The target was the Escherichia coli protein YiaL: MIFGHIAQPNPCRLPAAIEKALDFLRATDFNALEPGVVEIDGKNIYTQIIDLTTREAVVNRPEVHRRYIDIQFLAWGEEKIGIAIDTGNNKVSESLLEQRNIIFYHDSEHESFIEMIPGSYAIFFPQDVHRPGCIMQTASEIRKIVVKVALTALN

The starting binder was a 71-residue minibinder: MRKLTIILEFEDDGATESMLKQLIPFLERLIKKFEESEDNEDIKDYIEQFLDFFFSNLNLSVRVKVFIEEV

Predicted starting complex, target first:
């Protein structure tokens, strides 16, 4: 996984599809937009703008995506995201791999947390387990942007 | 004339009201796309993929079924 801030330049060039997603996040005023879905590059790069209230980590399930890179960006509020590497040992709670390209786990072994502030982004690869939407200090209304980059778009 | 049926199966929890508020603009966009499309298989796949992306980011267990019928 990669954890950064949109105001800071990356020291290394990332794959073109990921750079395109980061350029979109950098150039967009999300205060002026409504929640919804935006297509950046047809079926290859999708963006969703989401308003939600953070919840206790125990009520959120860890998840992975097998066919997409998941880029999460915080526009406002505060959010904690659980992170771990998928070792193959987590107990599957629900597999929607065919329908939604997602596996939910009951819990995540060796989970750490990253603290998201406005402008923070995290890039999750298929092996990166993440538990989004968690309370950092107190329940917070947040606007987050999730960009999904299809792995086939990296070729 | 075509009939679009979308079935969402999920467990009711504390996020239900928030999800319902955010679904309305999403559904309006899907209806517009459906009206603009003449290829039933393409628009069915589009709607399924779109809904799958929407619900994956809400940490909700939602099953999506989409049917298009000629009337």
């Amino acid at each position: 996984m990669i954890f950064g801030h949109i105001a800071q330049p990356n020291p290394c060039r990332l794959p073109a599809a990921i750079e395109k997603a980061l350029d979109f996040l950098r150039a967009t005023d999300f205060n002026a937009l409504e929640p919804g879905v935006v297509e950046i590059d047809g079926k290859n790069i999708y963006t969703q703008i989401i308003d939600l209230t953070t919840r206790e980590a125990v009520v959120n399930r860890p998840e992975v995506h097998r066919r997409y890179i998941d880029i999460q960006f915080l526009a406002w509020g505060e959010e904690k995201i659980g992170i771990a590497i998928d070792t193959g040992n987590n107990k599957v709670s629900e597999s929607l791999l065919e329908q939604r390209n997602i596996i939910f786990y009951h819990d995540s072994e060796h989970e750490s947390f990253i603290e998201m502030i406005p402008g923070s982004y995290a890039i999750f690869f298929p092996q990166d387990v993440h538990r989004p939407g968690c309370i950092m200090q107190t329940a917070s209304e947040i606007r987050k942007i999730v960009v999904k980059v299809a792995l086939t778009a990296l070729n | 004339m075509r009939k679009l049926t979308i079935i969402l199966e999920f467990e009711d929890d504390g996020a239900t009201e928030s999800m319902l508020k955010q679904l309305i603009p999403f559904l309006e966009r899907l209806i517009k796309k459906f009206e603009e499309s003449e290829d039933n298989e393409d628009i069915k796949d589009y709607i399924e993929q779109f809904l799958d992306f929407f619900f994956s980011n809400l940490n909700l267990s939602v099953r999506v079924k989409v049917f298009i019928e000629e009337v």

The site lay largely on YiaL's strands, where nonpolar Val37, Ile50, Ile102 and Phe104 sat among Glu39, Tyr46, Gln48, Asp51, Glu63, Tyr68 and Lys148. Its loops added Pro35 and several basic residues, including Lys43, Arg61 and Arg100. All structures and outcomes here were computed, and none was checked by experiment.

The first mutant combined F55D and N57Y in the binder's second helix. The starting design, the first incumbent, had no reliable placement on YiaL, so the old residues had no assignable contacts. The pair was predicted to be neutral, leaving an equally poor design that still lacked a dependable pose, and it was not kept.

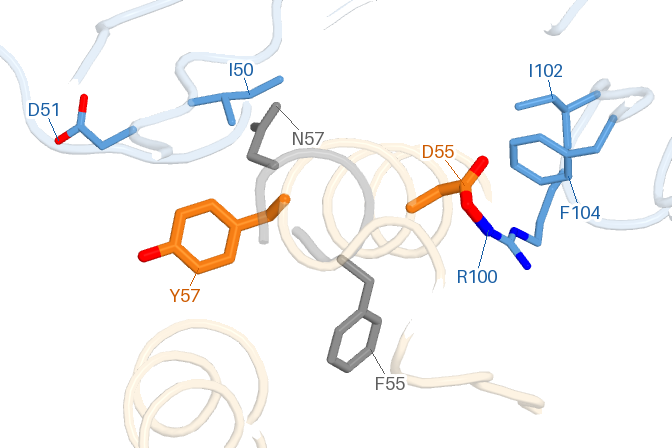
F55D and N57Y, with the old binder laid onto the new pose, show old side chains in gray and new ones in orange, with target Ile50, Asp51, Arg100, Ile102 and Phe104 in blue. Only one of the repeated predictions is pictured each time, with dashes for its possible hydrogen bonds; the discussion ignores those that don't recur across predictions.

V62D and R63I altered the second strand of the starting design, again with no known contacts to lose. The predicted result was just as poor. With no trustworthy complex to interpret, the starting design remained the incumbent.

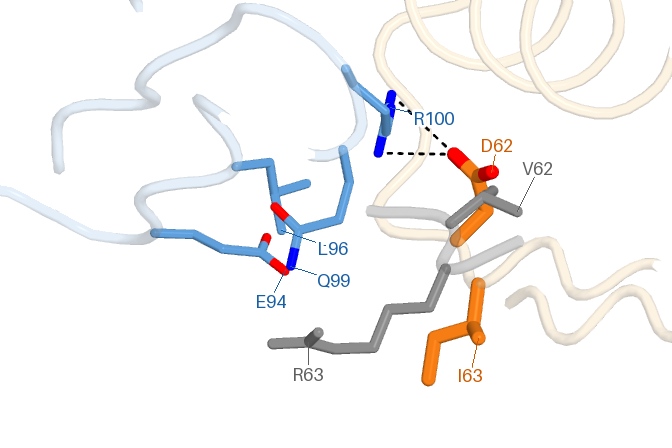
V62D and R63I are shown with target Glu94, Leu96, Gln99 and Arg100.

Next came R29F in the first helix and Q49E in the second, neither position having defined partners. This mutant was computed to be strongly favorable and became the incumbent. The binder now had a credible pose, with its Phe29 against target Val37 and Glu39, and its Glu49 packed and hydrogen-bonded to target Tyr68. An aromatic ring plausibly suited the valine surface better than arginine, while a carboxylate could accept the tyrosine's hydroxyl hydrogen, but the two contributions could not be separated.

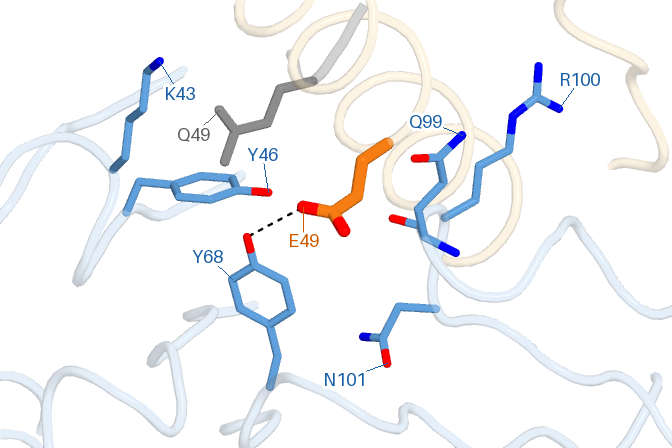
Q49E is shown with target Tyr46, Tyr68, Arg100 and Asn101.

E49N and S56R changed that glutamate and binder Ser56, which rested on target Phe104. The combination was predicted to be damaging. Asn49 hydrogen-bonded to target Asn101 and left Tyr68. Arg56 lay against target Ile102 and Phe104 and formed a salt bridge with Glu63, but also approached Arg61. Repulsion there, the lost tyrosine contact or a broken salt bridge between binder Glu48 and target Arg100 could each have contributed.

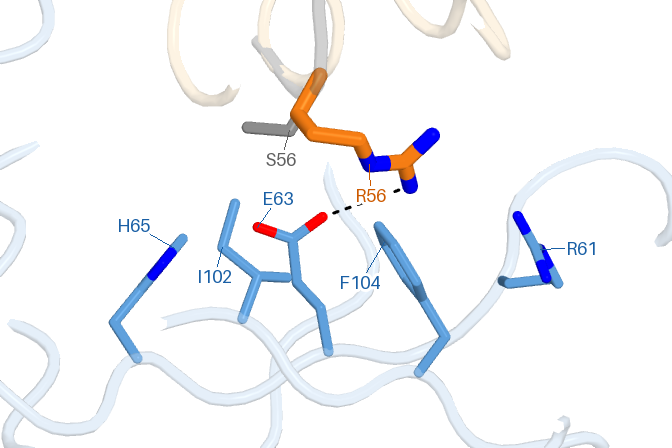
S56R is shown with target Arg61, Glu63, Ile102 and Phe104.

K3I replaced a first-strand lysine with no persistent target contact, while Q22S shortened a first-helix glutamine that lay against target Pro35 and Asp51 and hydrogen-bonded to the Asp51 backbone. The mutant was computed to be unfavorable. Neither new residue held on to YiaL, so the likelier cause was that serine could not span the gap that glutamine had bridged.

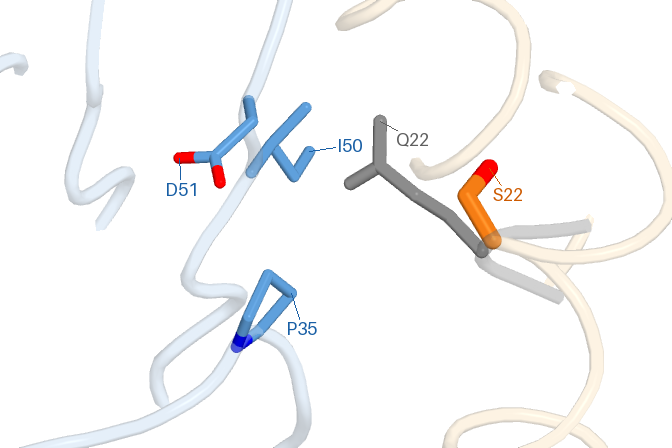
Q22S is shown with target Pro35, Ile50 and Asp51.

F26Q removed a first-helix ring covering target Pro35, Gly36, Val37 and Gln48, and V64E replaced a strand residue whose backbone hydrogen-bonded to target Arg100. Together they were predicted to be tolerated, without displacing the incumbent. Gln26 hydrogen-bonded to target Gln48 and the Gly36 backbone, whereas Glu64 had no lasting partner. The new polar bonds may have offset the lost packing.

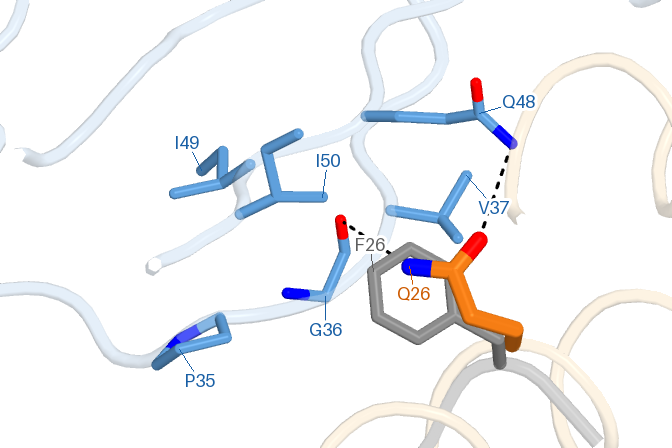
F26Q is shown with target Pro35, Gly36, Val37 and Gln48.

E11L changed a loop residue without a regular partner, and F53S removed a second-helix ring set against target His65, Tyr68, Ile102 and Lys148. These replacements were predicted to be beneficial, and both were carried forward. Leu11 only grazed target Glu94, while Ser53 hydrogen-bonded to target Lys148. A small hydroxyl may have suited this partly polar patch better than a bulky ring beside a charged amine, although a contribution from Leu11 could not be excluded.

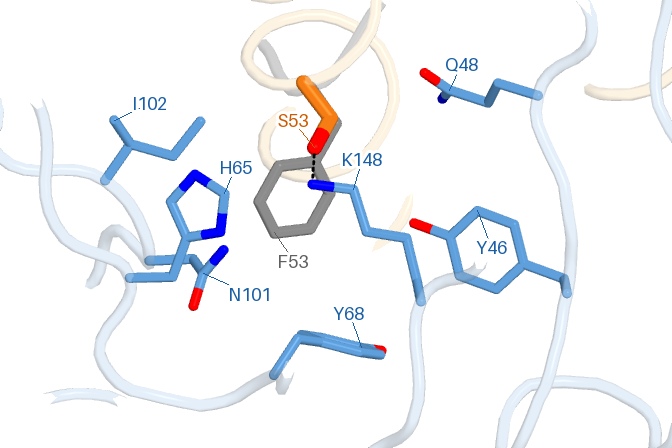
F53S is shown with target His65, Tyr68, Ile102 and Lys148.

E49I and F54R followed in the second helix. Binder Glu49 now paired with target Arg67 and touched Asn101, while binder Phe54 covered target Ile50 and made a backbone hydrogen bond to Gln48. The prediction was strongly deleterious. Ile49 met target Tyr68 and Asn101 and bonded through its backbone to Gln99, and Arg54 kept the old ring's partners. Placing a charge against nonpolar Ile50 was probably costly, and binder Glu48 also came near the like-charged target Glu98.

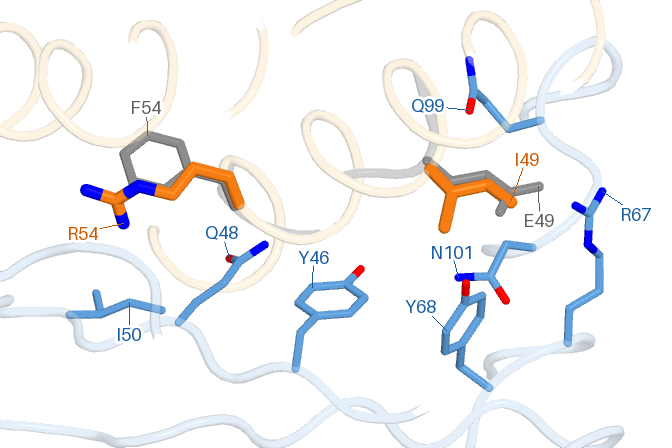
E49I and F54R are shown with target Gln48, Ile50, Arg67, Tyr68 and Asn101.

Q22N trimmed one methylene from the glutamine that reached target Pro35 and Asp51, and E49Y put a ring in place of the glutamate paired with target Arg67. This mutant was computed to be highly unfavorable and could no longer be placed reliably. Shorter reach at one position and added bulk at the other may have combined, but there were no contacts to confirm it.

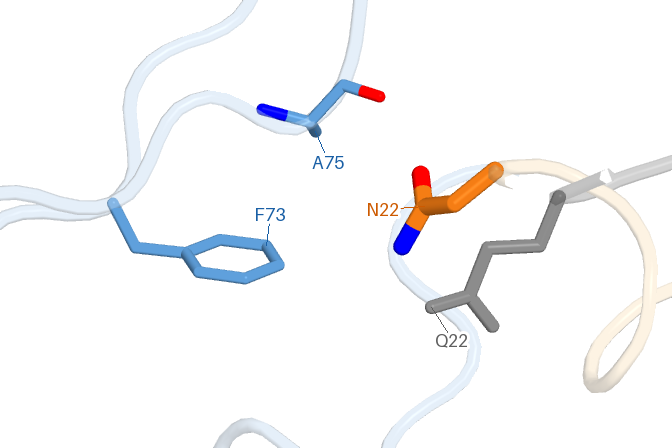
Q22N is shown with target Phe73 and Ala75, the old binder laid onto the new pose.

F26H and F50V exchanged two binder phenylalanines. Phe26 lay over target Pro35 through Val37 and Gln48, and Phe50 against target Val37, Tyr46 and Gln48. The pair was predicted to be advantageous and gave the new incumbent. His26 kept all its predecessor's partners except Pro35, and Val50 retained packing with target Tyr46 and a backbone hydrogen bond to Gln48. Binder Tyr46 gained a hydrogen bond to target Glu39, and binder Glu49 gained one to target Tyr46 while leaving Arg67. Smaller side chains perhaps let the helices settle differently, though neither replacement was tested alone.

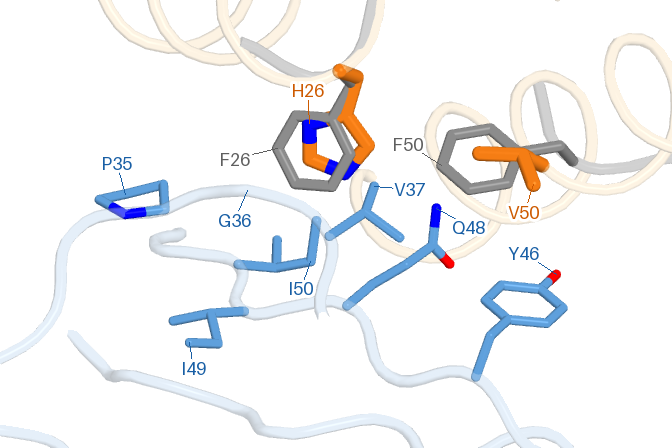
F26H and F50V are shown with target Gly36, Val37, Tyr46 and Gln48.

F29Y added a hydroxyl to the ring on target Val37 and Glu39, while E49M replaced the glutamate that hydrogen-bonded to target Tyr46 and Asn101 and touched Tyr68. The computed effect was neutral, so the incumbent stayed. Tyr29 kept the packing and added a hydrogen bond to target Glu39, and Met49 lay against both target tyrosines. These contacts may have balanced the hydrogen bonds lost at binder positions 49 and 53.

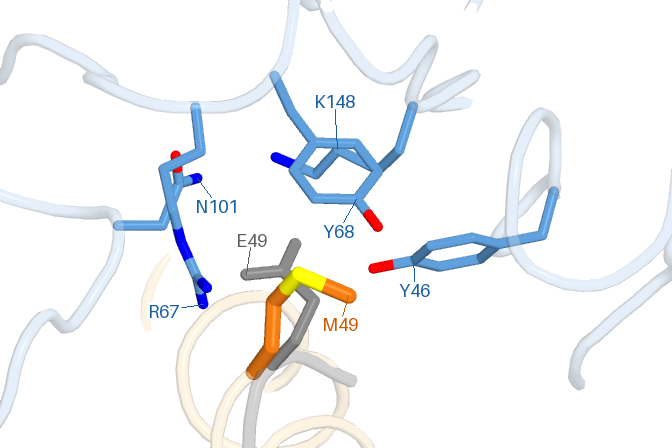
E49M is shown with target Tyr46, Tyr68 and Asn101.

G14N altered a loop glycine that brushed target Arg55, and Y46I replaced the binder tyrosine that bonded to target Glu39 and leaned on target Lys43 and Tyr46. The mutant was predicted to be tolerated but was not retained. Asn14 remained marginal, and Ile46 kept only the Lys43 contact, suggesting that the tyrosine's hydrogen bond was dispensable.

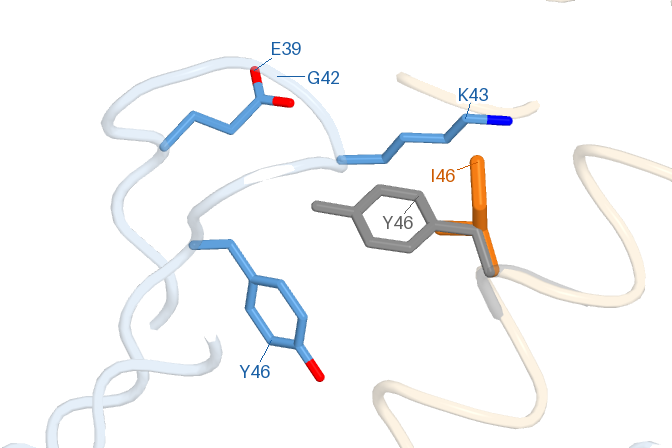
Binder Y46I is shown with target Glu39, Gly42, Lys43 and Tyr46.

F54T and V64Q changed the ring on target Ile50 and the valine whose backbone bonded to target Arg100. They were computed to be slightly unfavorable. Thr54 hydrogen-bonded to target Gln48 but left Ile50, and Gln64 merely skimmed target Glu98 and Arg100. Since an earlier mutant had tolerated losing Val64, reduced cover of Ile50 seemed the likelier cost.

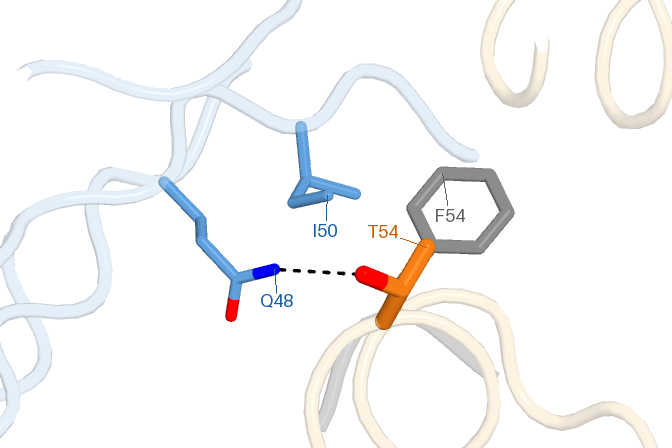
F54T is shown with target Gln48 and Ile50.

In the first helix, Q22K replaced the glutamine bonded to the target Asp51 backbone, and P25F the proline resting on target Gly36. A damaging effect was predicted. Lys22 formed a salt bridge with Asp51 but lacked the backbone hydrogen bond, while Phe25 lay against target Glu34 and Pro35. The charge pair may have been a poor substitute for glutamine's geometry, or the new ring may have shifted the binder, which also lost hydrogen bonds to target Gln48 and Arg61.

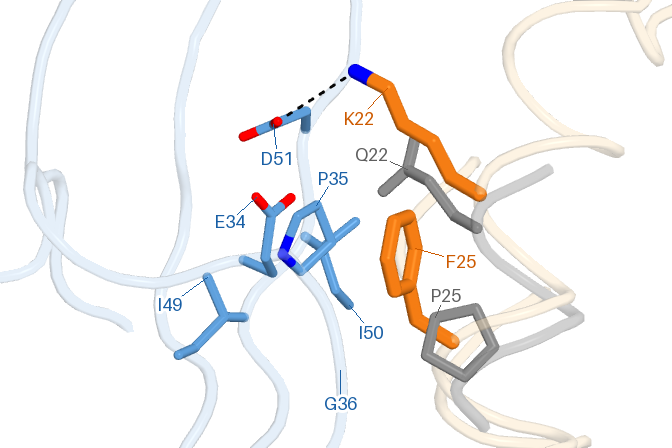
Q22K and P25F are shown with target Glu34, Pro35, Gly36 and Asp51.

H26A cut back the histidine on target Gly36, Val37 and Gln48, and E49V removed the carboxylate bonded to target Tyr46 and Asn101. This pair was predicted to be neutral, leaving the incumbent in place. Ala26 scarcely reached target Val37, and Val49 packed against target Tyr46 and Tyr68. New hydrogen bonds from binder Ser53 and the backbones of binder Phe54 and Asn59 may have compensated.

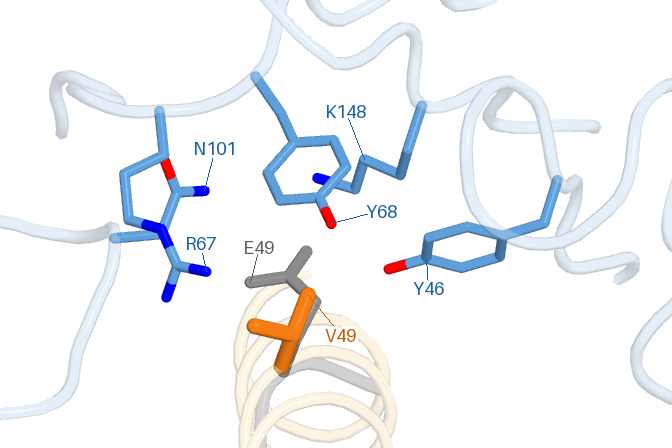
E49V is shown with target Tyr46, Tyr68 and Asn101.

The best design overall carried E11L, F26H, R29F, Q49E, F50V and F53S, and was predicted to be far better than the start, with a confidently modelled interface: MRKLTIILEFLDDGATESMLKQLIPHLEFLIKKFEESEDNEDIKDYIEEVLDSFFSNLNLSVRVKVFIEEV

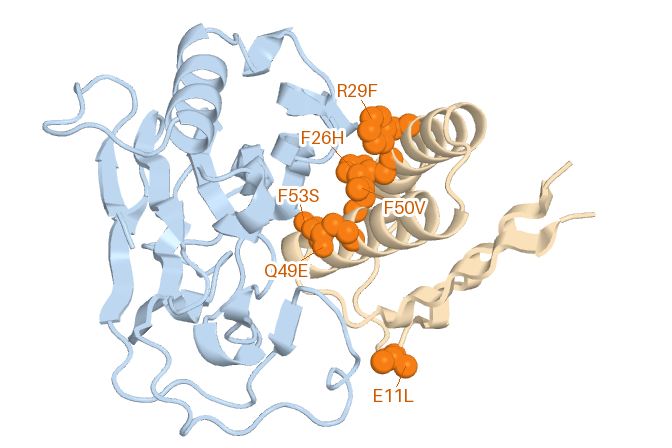
The final complex is shown with YiaL in pale blue, the binder in pale orange and side chains that differ from the start as orange spheres.

Taken together, the predictions favored a binder that met YiaL with two helices. On the first, they preferred Gln22 reaching the target Asp51 backbone and an aromatic residue at position 29 over target Val37. On the second, they preferred nonpolar Phe54 on target Ile50, with smaller residues at binder positions 50 and 53, valine against target Tyr46 and serine bonding to Gln48 and Lys148. Around these, binder Lys33 paired with target Glu39, binder Asp42 with target Lys43, and binder Glu48 and Asp52 with target Arg100, though those binder positions were never varied.

Binder position 26 was permissive, and position 49 accepted glutamate, methionine or valine against the target tyrosines, although mutants carrying asparagine, isoleucine or tyrosine there fared worse. Because every replacement came with a partner, individual preferences remained inferences. Within that limit, the predictions argued against shortening or charging binder Gln22, putting a polar or charged residue at binder position 54, and bringing a positive charge close to target Arg61.